# Mutating a nanobody against an Immunity protein 30 domain-containing protein from Bacillales

Target sequence: MKLVEKLNSIFSMDDEVEKENAIEAIGDILEYGGLDTNEIIEGVNSLISYVVLEKNDTLKESILHTINNAIVYQNVAAEISLDVFIPYISSLKVEYLTYVISFLGFSGNHKYVPILETFLIHPSKEIQEAAKEALSEIKYRNSNIKE

Starting nanobody, numbered sequentially along the chain: EVQLVESGGGLVQPGGSLRLSCAASGRTDSTRIMAWFRQAPGQEREFVAGIYLRGGTTLYADSVRGRFTNSRDNSKNTLYLQMNSLRAEDTAVYYCAAADWRGPFILSLLSNYDYWGQGTLVTVSS

Modelled complex:
Amino acid sequence: MKLVEKLNSIFSMDDEVEKENAIEAIGDILEYGGLDTNEIIEGVNSLISYVVLEKNDTLKESILHTINNAIVYQNVAAEISLDVFIPYISSLKVEYLTYVISFLGFSGNHKYVPILETFLIHPSKEIQEAAKEALSEIKYRNSNIKE
Amino acid sequence: EVQLVESGGGLVQPGGSLRLSCAASGRTDSTRIMAWFRQAPGQEREFVAGIYLRGGTTLYADSVRGRFTNSRDNSKNTLYLQMNSLRAEDTAVYYCAAADWRGPFILSLLSNYDYWGQGTLVTVSS
């Protein structure tokens, strides 16, 4: 069964605890690897589209953690639809915003520099540090490409 | 419950190399990130390099990129920092740190780390 199909089945569940546990199990699979890269990208894009609409804080965190595992362990951040987060970024609680800032950094995409720079003066020290790390990562990846 | 012991520090000439080791013991199966920090005399502790243990993804401070390399021995519970092209400004006590913290893993954020080693001194001097 393809990852997207498995995710569609999980998100159709009525029981929020079962759904959360199933999402966490997907996160474990993405941490260990073994899936086709295109399957991972499609699955992660599905997770992103779901999480921006999710109202349950516990489930939202589980979905973000699962996306994080794919980005960190499968190196797909440059290939996934991170722009979907941008309209929602100003309304995210600190812990969720920290995830998204990290994702933008791993993407290596220079287009996110302006929004990341706005976070350097954020009231939360955690957000400031996340933005610094994300900006450093984008700078590094672009300097390796451009010399 | 996780113990970290650094080794491999010493005196080295500018341009030289050293390899630091951080041996982890105790309940390490839940540990997700490890990092190297350093503290020069009169300075605050600063991030050097960090790693996500399962995937091996590594981030580096800008000042060490291209010169330092994190690596891990899969058969040992040991993190290595290979330091090449050493400079006088690399002189510091180097600390290993680890965390069980779920994420997001901001590797450079000092407060994310729960476990710390005692440090190993690196002196770069002619």
């Amino acid at each position: 069964m393809k990852l997207v199909e498995k995710l569609n089945s999980i998100f159709s569940m009525d029981d929020e605890v079962e759904k959360e546990n199933a999402i966490e199990a997907i996160g474990d699979i993405l941490e260990y690897g073994g899936l086709d890269t295109n399957e991972i990208i499609e699955g992660v894009n599905s997770l992103i589209s779901y999480v921006v609409l999710e109202k349950n804080d516990t489930l939202k965190e589980s979905i973000l953690h699962t996306i994080n595992n794919a980005i960190v362990y499968q190196n797909v951040a440059a290939e996934i639809s991170l722009d979907v987060f941008i309209p929602y970024i100003s309304s995210l609680k600190v812990e969720y915003l920290t995830y998204v800032i990290s994702f933008l950094g791993f993407s290596g995409n220079h287009k996110y520099v302006p929004i990341l720079e706005t976070f350097l003066i954020h009231p939360s020290k955690e957000i400031q540090e996340a933005a610094k790390e994300a900006l450093s990562e984008i700078k590094y990846r672009n300097s390796n490409i451009k010399e | 419950e996780v113990q970290l012991v650094e080794s491999g520090g010493g005196l080295v000439q500018p341009g030289g190399s050293l390899r630091l080791s951080c041996a982890a013991s105790g309940r390490t199966d839940s540990t997700r990130i490890m990092a190297w920090f350093r503290q020069a005399p009169g300075q605050e502790r600063e991030f050097v390099a960090g790693i996500y243990l399962r995937g091996g993804t590594t981030l580096y401070a800008d000042s060490v990129r291209g010169r330092f390399t994190n690596s891990r021995d899969n058969s040992k519970n040991t993190l290595y920092l290979q330091m090449n092209s050493l400079r006088a400004e690399d002189t510091a006590v180097y600390y290993c740190a680890a965390a069980d913290w779920r994420g997001p893993f901001i590797l450079s954020l000092l407060s994310n780390y729960d476990y710390w080693g005692q440090g190993t001194l690196v002196t770069v001097s002619s």

All structures and effects on binding were computed, not measured.

## Ile106→Phe

Ile106→Phe in the binder was expected to lower affinity for the target. In CDR3, the isoleucine had rested against the target's Thr98 and Ala130. With phenylalanine, the binder could not be placed reliably, perhaps because the ring was too bulky. The starting design remained the running best.

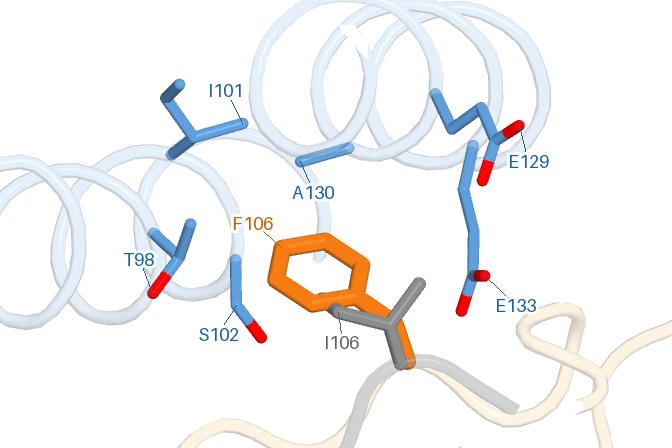
Ile106→Phe near the target's Thr98 and Ala130, with the old side chain gray, the new one orange and target residues blue. Dashes in these pictures mark polar contacts in a single prediction; the text goes by what most predictions agree on, which may be fewer bonds.

## Leu59→Asn, Arg102→Leu and Leu107→Val

Together, these mutations were predicted to harm binding and were dropped. Leu59 in CDR2 had lain against the target's Glu133 and Glu137. In CDR3, Arg102 had formed salt bridges with the target's Glu24 and Glu61, and Leu107 a backbone hydrogen bond with Glu133. The variant's position was uncertain, and no single mutation could be blamed.

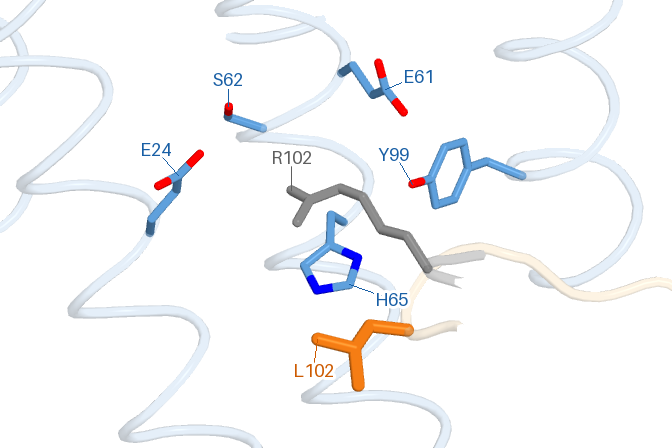
Arg102→Leu near the target's Glu24, Glu61 and His65.

## Tyr52→Arg, Gly55→Pro and Ile106→Gly

The computed effect of this trio was unfavorable, so the starting design stood. In CDR2, Tyr52 had contacted the target's Val72, Tyr73 and Phe106, while Gly55 grazed Tyr73. No dependable complex emerged. Charge against a hydrophobic patch, a stiffened CDR2 or the missing side chain at binder position 106 could each have contributed.

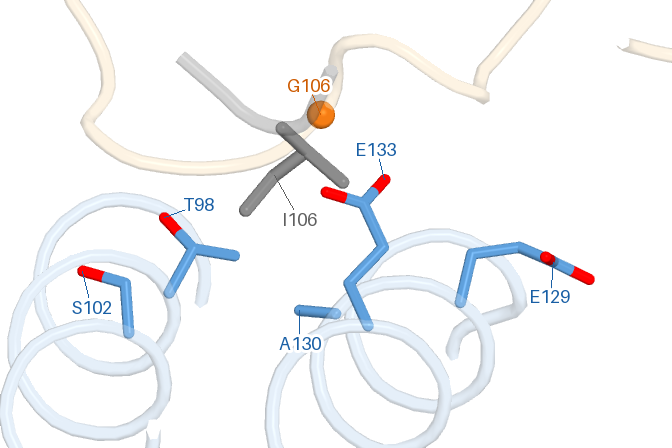
Ile106→Gly near the target's Thr98 and Ala130.

## Tyr52→Val and Arg102→Lys

The complex bearing this pair was predicted to be tighter, and the variant became the running best. Val52 kept the target's Val72 and Tyr73 but lost Phe106, and Lys102 gave up the salt bridges and only brushed the target's His65.

Elsewhere, the binder's Phe105 gained contact with the target's Val72 and Tyr73, and its Ile106 with the target's Ser102. The smaller valine may have let CDR3 settle closer, though neither mutation was tested alone.

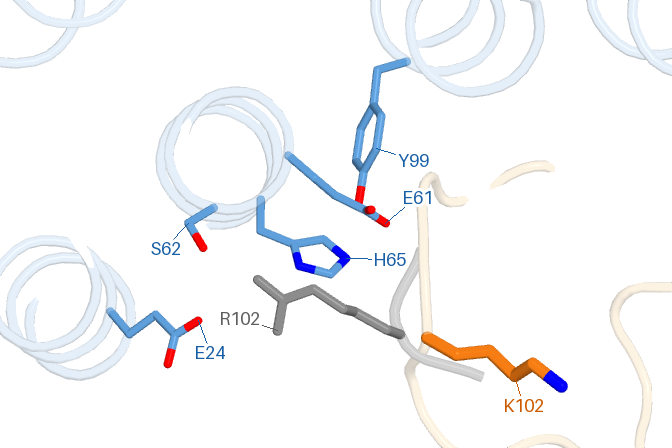
Arg102→Lys near the target's Glu24, Glu61 and His65.

## Ser108→Asp

Ser108→Asp in CDR3 was expected to lower affinity sharply and was discarded. The serine had hydrogen-bonded to the target's Glu133 through both backbone and side chain. Aspartate left the binding mode unresolved, plausibly because it replaced a hydroxyl donor with a negative charge beside a glutamate.

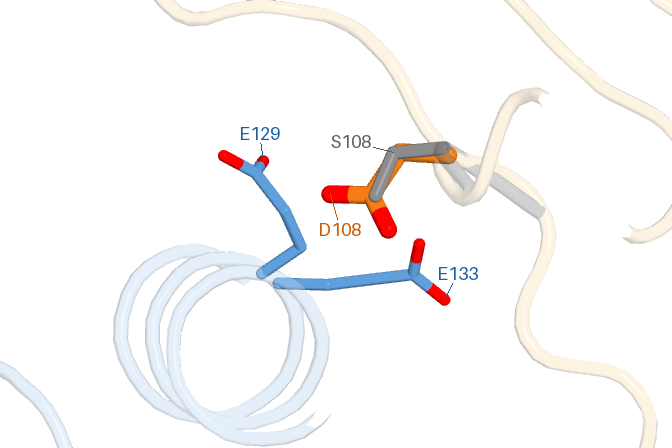
Ser108→Asp, laid onto the earlier design's pose, near the target's Glu129 and Glu133.

## Pro104→Leu

For binding, Pro104→Leu in CDR3 was predicted to be very harmful, and proline stayed. Its ring had nestled against the target's Thr98 and Tyr99, whereas the leucine variant found no convincing fit. Proline restricts the backbone, so it may also have held the loop in shape.

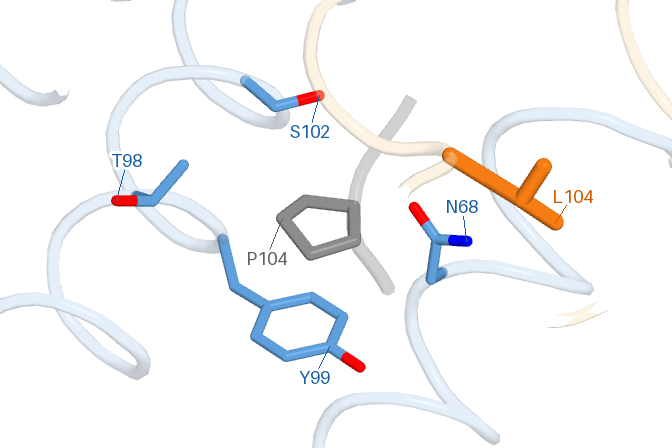
Pro104→Leu, laid onto the earlier design's pose, near the target's Thr98 and Tyr99.

## Leu59→Phe and Gly103→Gln

The modelled effect of this pair was strongly unfavorable, and neither mutation was kept. Gly103 in CDR3 had skimmed the target's His65, Asn68 and Tyr99, and the variant could not be positioned with confidence. Glutamine may have crowded that spot, or phenylalanine may have suited the glutamates facing binder position 59 poorly.

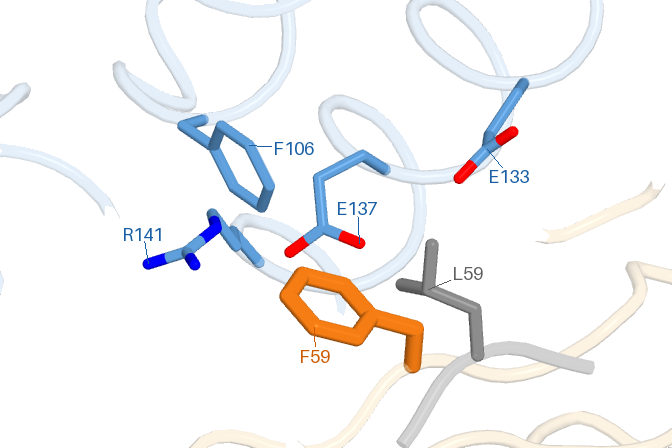
Leu59→Phe near the target's Phe106, Glu133 and Glu137.

## Ser108→Val

The complex bearing Ser108→Val was predicted to be far looser, so the running best held. Valine is uncharged, yet it too gave no reliable structure. Like aspartate, it lacks the hydroxyl that had bonded to the target's Glu133, which suggested that this donor mattered.

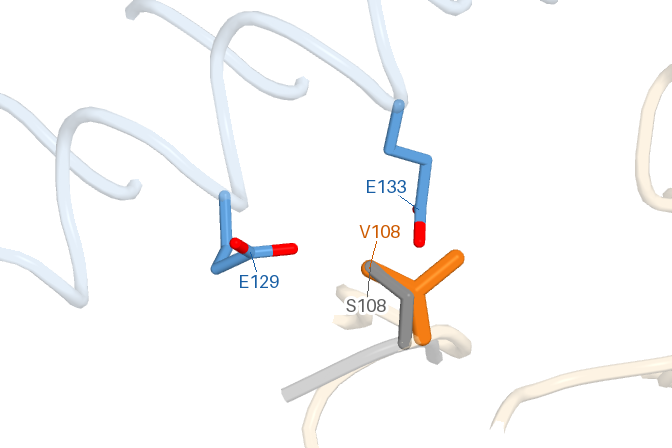
Ser108→Val near the target's Glu129 and Glu133.

## Leu59→Lys, Pro104→Phe and Phe105→Ile

These mutations were expected to lower affinity greatly and were set aside. They altered the residue facing the target's Glu133 and Glu137, the proline against Thr98 and Tyr99, and the CDR3 ring against Val72 and Tyr73. The resulting placement was unclear. Replacing proline had already been costly, so this said little about the lysine or isoleucine.

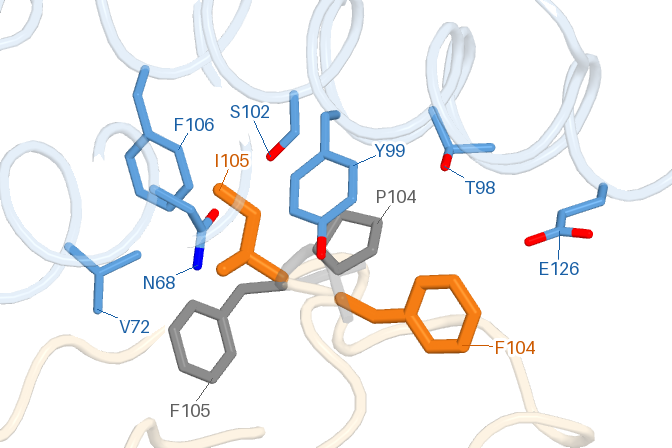
Pro104→Phe and Phe105→Ile near the target's Val72, Thr98 and Tyr99.

## Trp101→Asn

For binding, Trp101→Asn was predicted to be essentially inconsequential, and the running best kept tryptophan. Neither residue made lasting contact with the target, which probably explains why this CDR3 position tolerated so different a side chain.

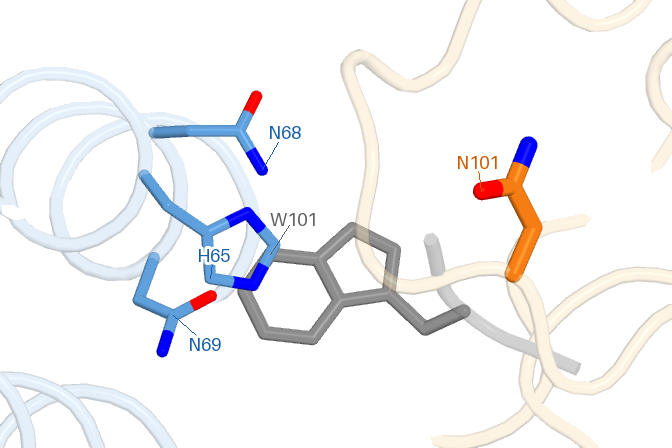
Trp101→Asn near the target's His65, Asn68 and Asn69.

## Leu107→Ile

The computed effect of Leu107→Ile was unfavorable, and leucine was retained. The backbone hydrogen bond to the target's Glu133 survived, and the binder's Ile106 newly touched that glutamate. However, Ile106 lost the target's Ser102, and the binder's Phe105 lost Val72 and Tyr73. Branching closer to the backbone may have shifted CDR3.

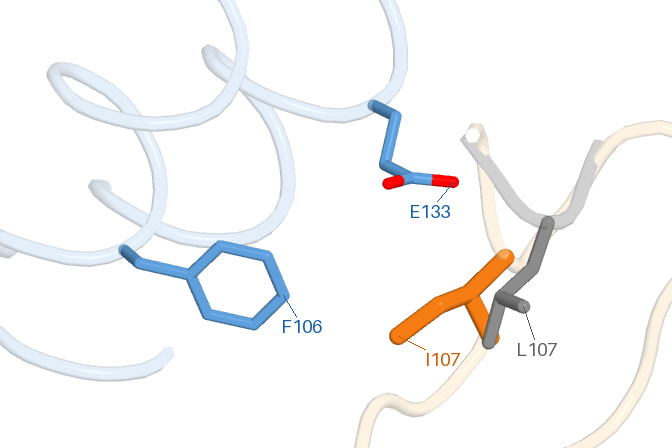
Leu107→Ile near the target's Phe106 and Glu133.

## Ile106→Gly

The complex bearing Ile106→Gly alone was predicted to be much looser, and isoleucine stayed. Glycine removed the side chain that met the target's Thr98, Ser102 and Ala130, and no trustworthy arrangement remained. Taken with the phenylalanine variant, this suggested a site for a moderately sized hydrophobic residue.

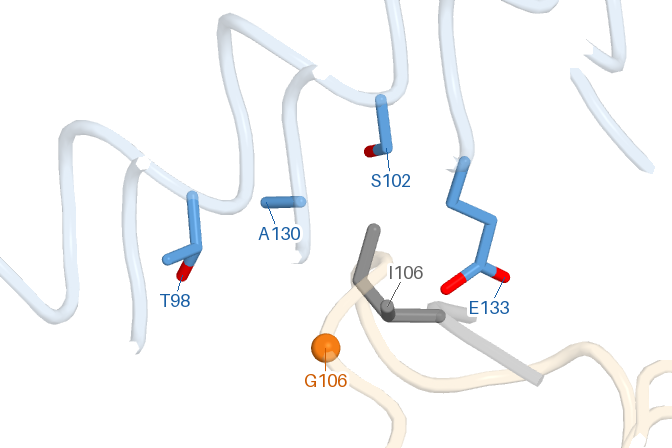
Ile106→Gly near the target's Thr98, Ser102 and Ala130.

## Leu59→Arg

Leu59→Arg was expected to raise affinity and was carried forward. Leucine had merely leaned on the target's Glu133 and Glu137. Arginine kept those contacts, added salt bridges to both and reached the target's Phe106. Its long, positively charged side chain apparently complemented this acidic helix.

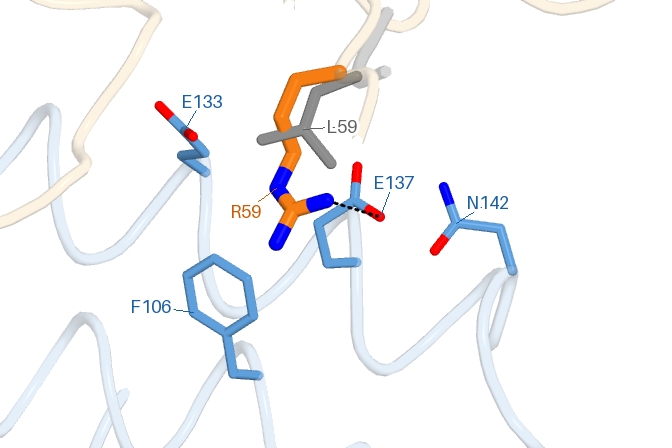
Leu59→Arg near the target's Phe106, Glu133 and Glu137.

## Thr58→Glu

For binding, Thr58→Glu in CDR2 was predicted to be beneficial, and it joined the running best. Threonine and glutamate each made only marginal contact with the target's Glu137, so the contacts did not explain the gain.

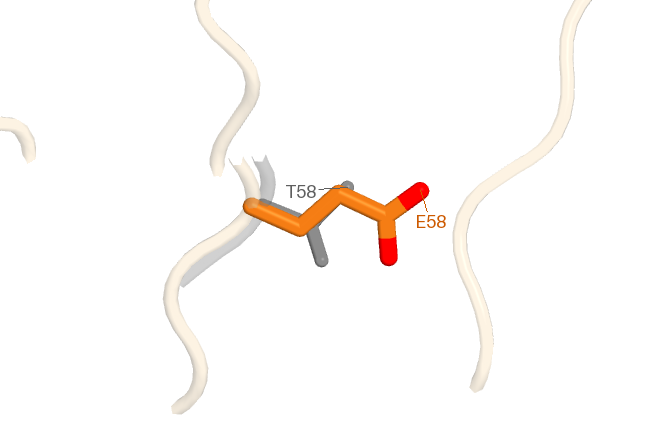
Thr58→Glu, with no target residue close enough to be drawn.

## Val52→Ile, Arg59→Lys and Ile106→Val

The modelled effect of this trio was favorable, making it the running best. Val52 had by then only grazed the target's Val72 and Tyr73, whereas the larger Ile52 sat firmly against Val72. Lys59 kept the salt bridge to the target's Glu133 but lost the one to Glu137, and Val106 retained only the target's Ala130. Better hydrophobic contact at binder position 52 may have offset these losses, but it was not isolated.

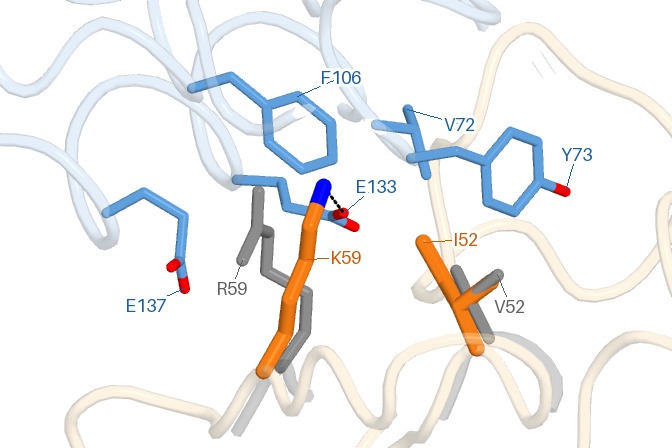
Val52→Ile and Arg59→Lys near the target's Val72, Glu133 and Glu137.

## Pro104→Val

The complex bearing Pro104→Val was predicted to be far looser, and the mutation was dropped. Although close to proline in size, valine gave no credible placement. Hydrophobic bulk against the target's Thr98 and Tyr99 thus seemed insufficient without proline's ring and backbone constraint.

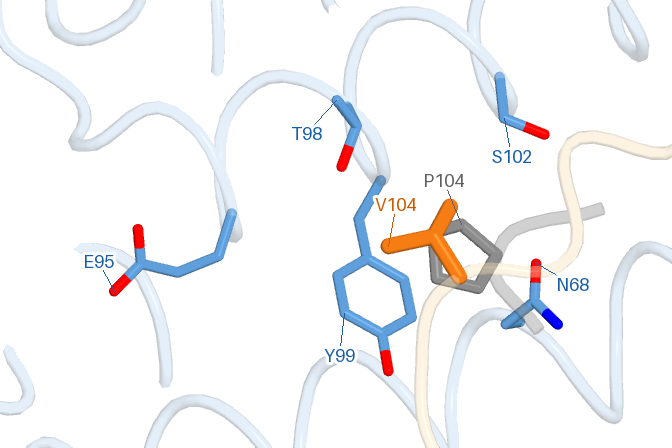
Pro104→Val near the target's Thr98 and Tyr99.

## Lys102→Arg, Gly103→Ala and Phe105→Tyr

These CDR3 mutations were expected to lower affinity and were not kept. Arg102 only brushed the target's His65, without regaining its salt bridges. Ala103 pressed against the target's His65, Asn68 and Tyr99, and the binder's Arg54 gained contact with Glu31. Tyr105 hydrogen-bonded to the target's Tyr73 but lost phenylalanine's contacts with Asn68 and Phe106. The added methyl or hydroxyl may have disturbed a close fit.

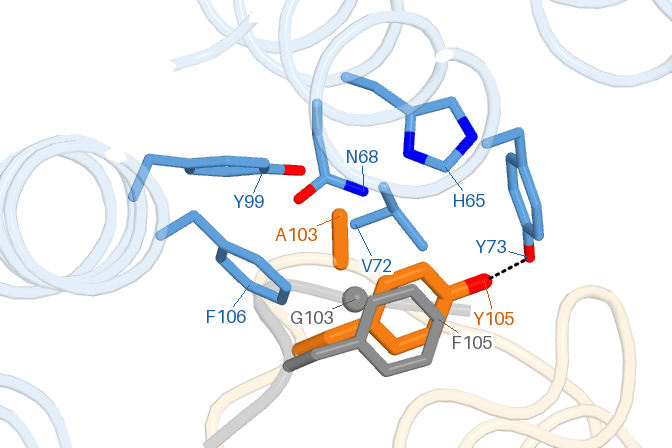
Gly103→Ala and Phe105→Tyr near the target's Asn68, Tyr73 and Tyr99.

## Arg32→Phe and Leu107→Asn

For binding, this pair was predicted to be very harmful and was discarded. Arg32 in CDR1 had formed a salt bridge with the target's Glu31, which phenylalanine cannot make, while asparagine put a polar side chain where Leu107's backbone bonded to Glu133. The variant had no well-defined position, and either mutation could have been responsible.

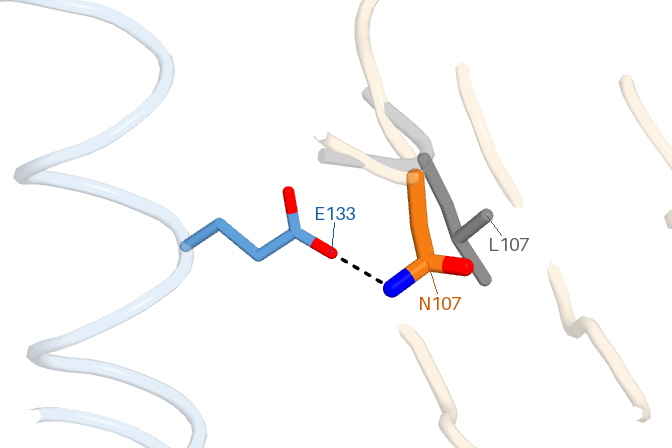
Leu107→Asn near the target's Glu133.

## The final design

The best design overall carried Tyr52→Ile, Thr58→Glu, Leu59→Lys, Arg102→Lys and Ile106→Val. It had a confidently modelled interface and was predicted to bind far better than the start.

Final sequence: EVQLVESGGGLVQPGGSLRLSCAASGRTDSTRIMAWFRQAPGQEREFVAGIILRGGTEKYADSVRGRFTNSRDNSKNTLYLQMNSLRAEDTAVYYCAAADWKGPFVLSLLSNYDYWGQGTLVTVSS

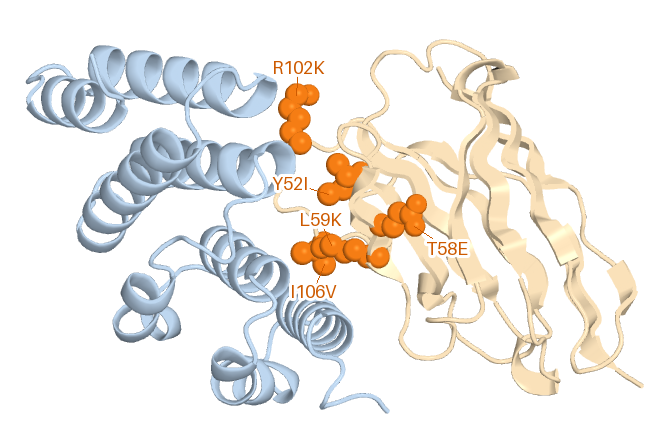
The final complex, with the target pale blue, the binder pale orange and side chains that differ from the start as orange spheres.

## What this target wants from a binder

The predictions favored positive charges and hydrogen-bond donors along the target's acidic helix. Its Glu133 was central, engaging a basic residue at binder position 59, the Ser108 hydroxyl and the backbone of binder residues 107 and 108. The framework's Asp62 and Arg65 bonded to the target's Ser136, and Arg65 also paired with Glu137. Elsewhere, the binder's Arg32 paired with the target's Glu31. These last three binder residues were never mutated alone.

The predictions also favored closely fitted hydrophobic side chains: proline at binder position 104 against the target's Thr98 and Tyr99, phenylalanine at 105 and a branched aliphatic residue at 52 against Val72, and valine or isoleucine at 106 against Ala130. Leucine was preferred at binder position 107, while 101 tolerated change and the original salt bridges of 102 appeared dispensable.

They disfavored replacing the binder's Pro104 or Ser108, placing glycine or phenylalanine at 106 and, less certainly, enlarging Gly103.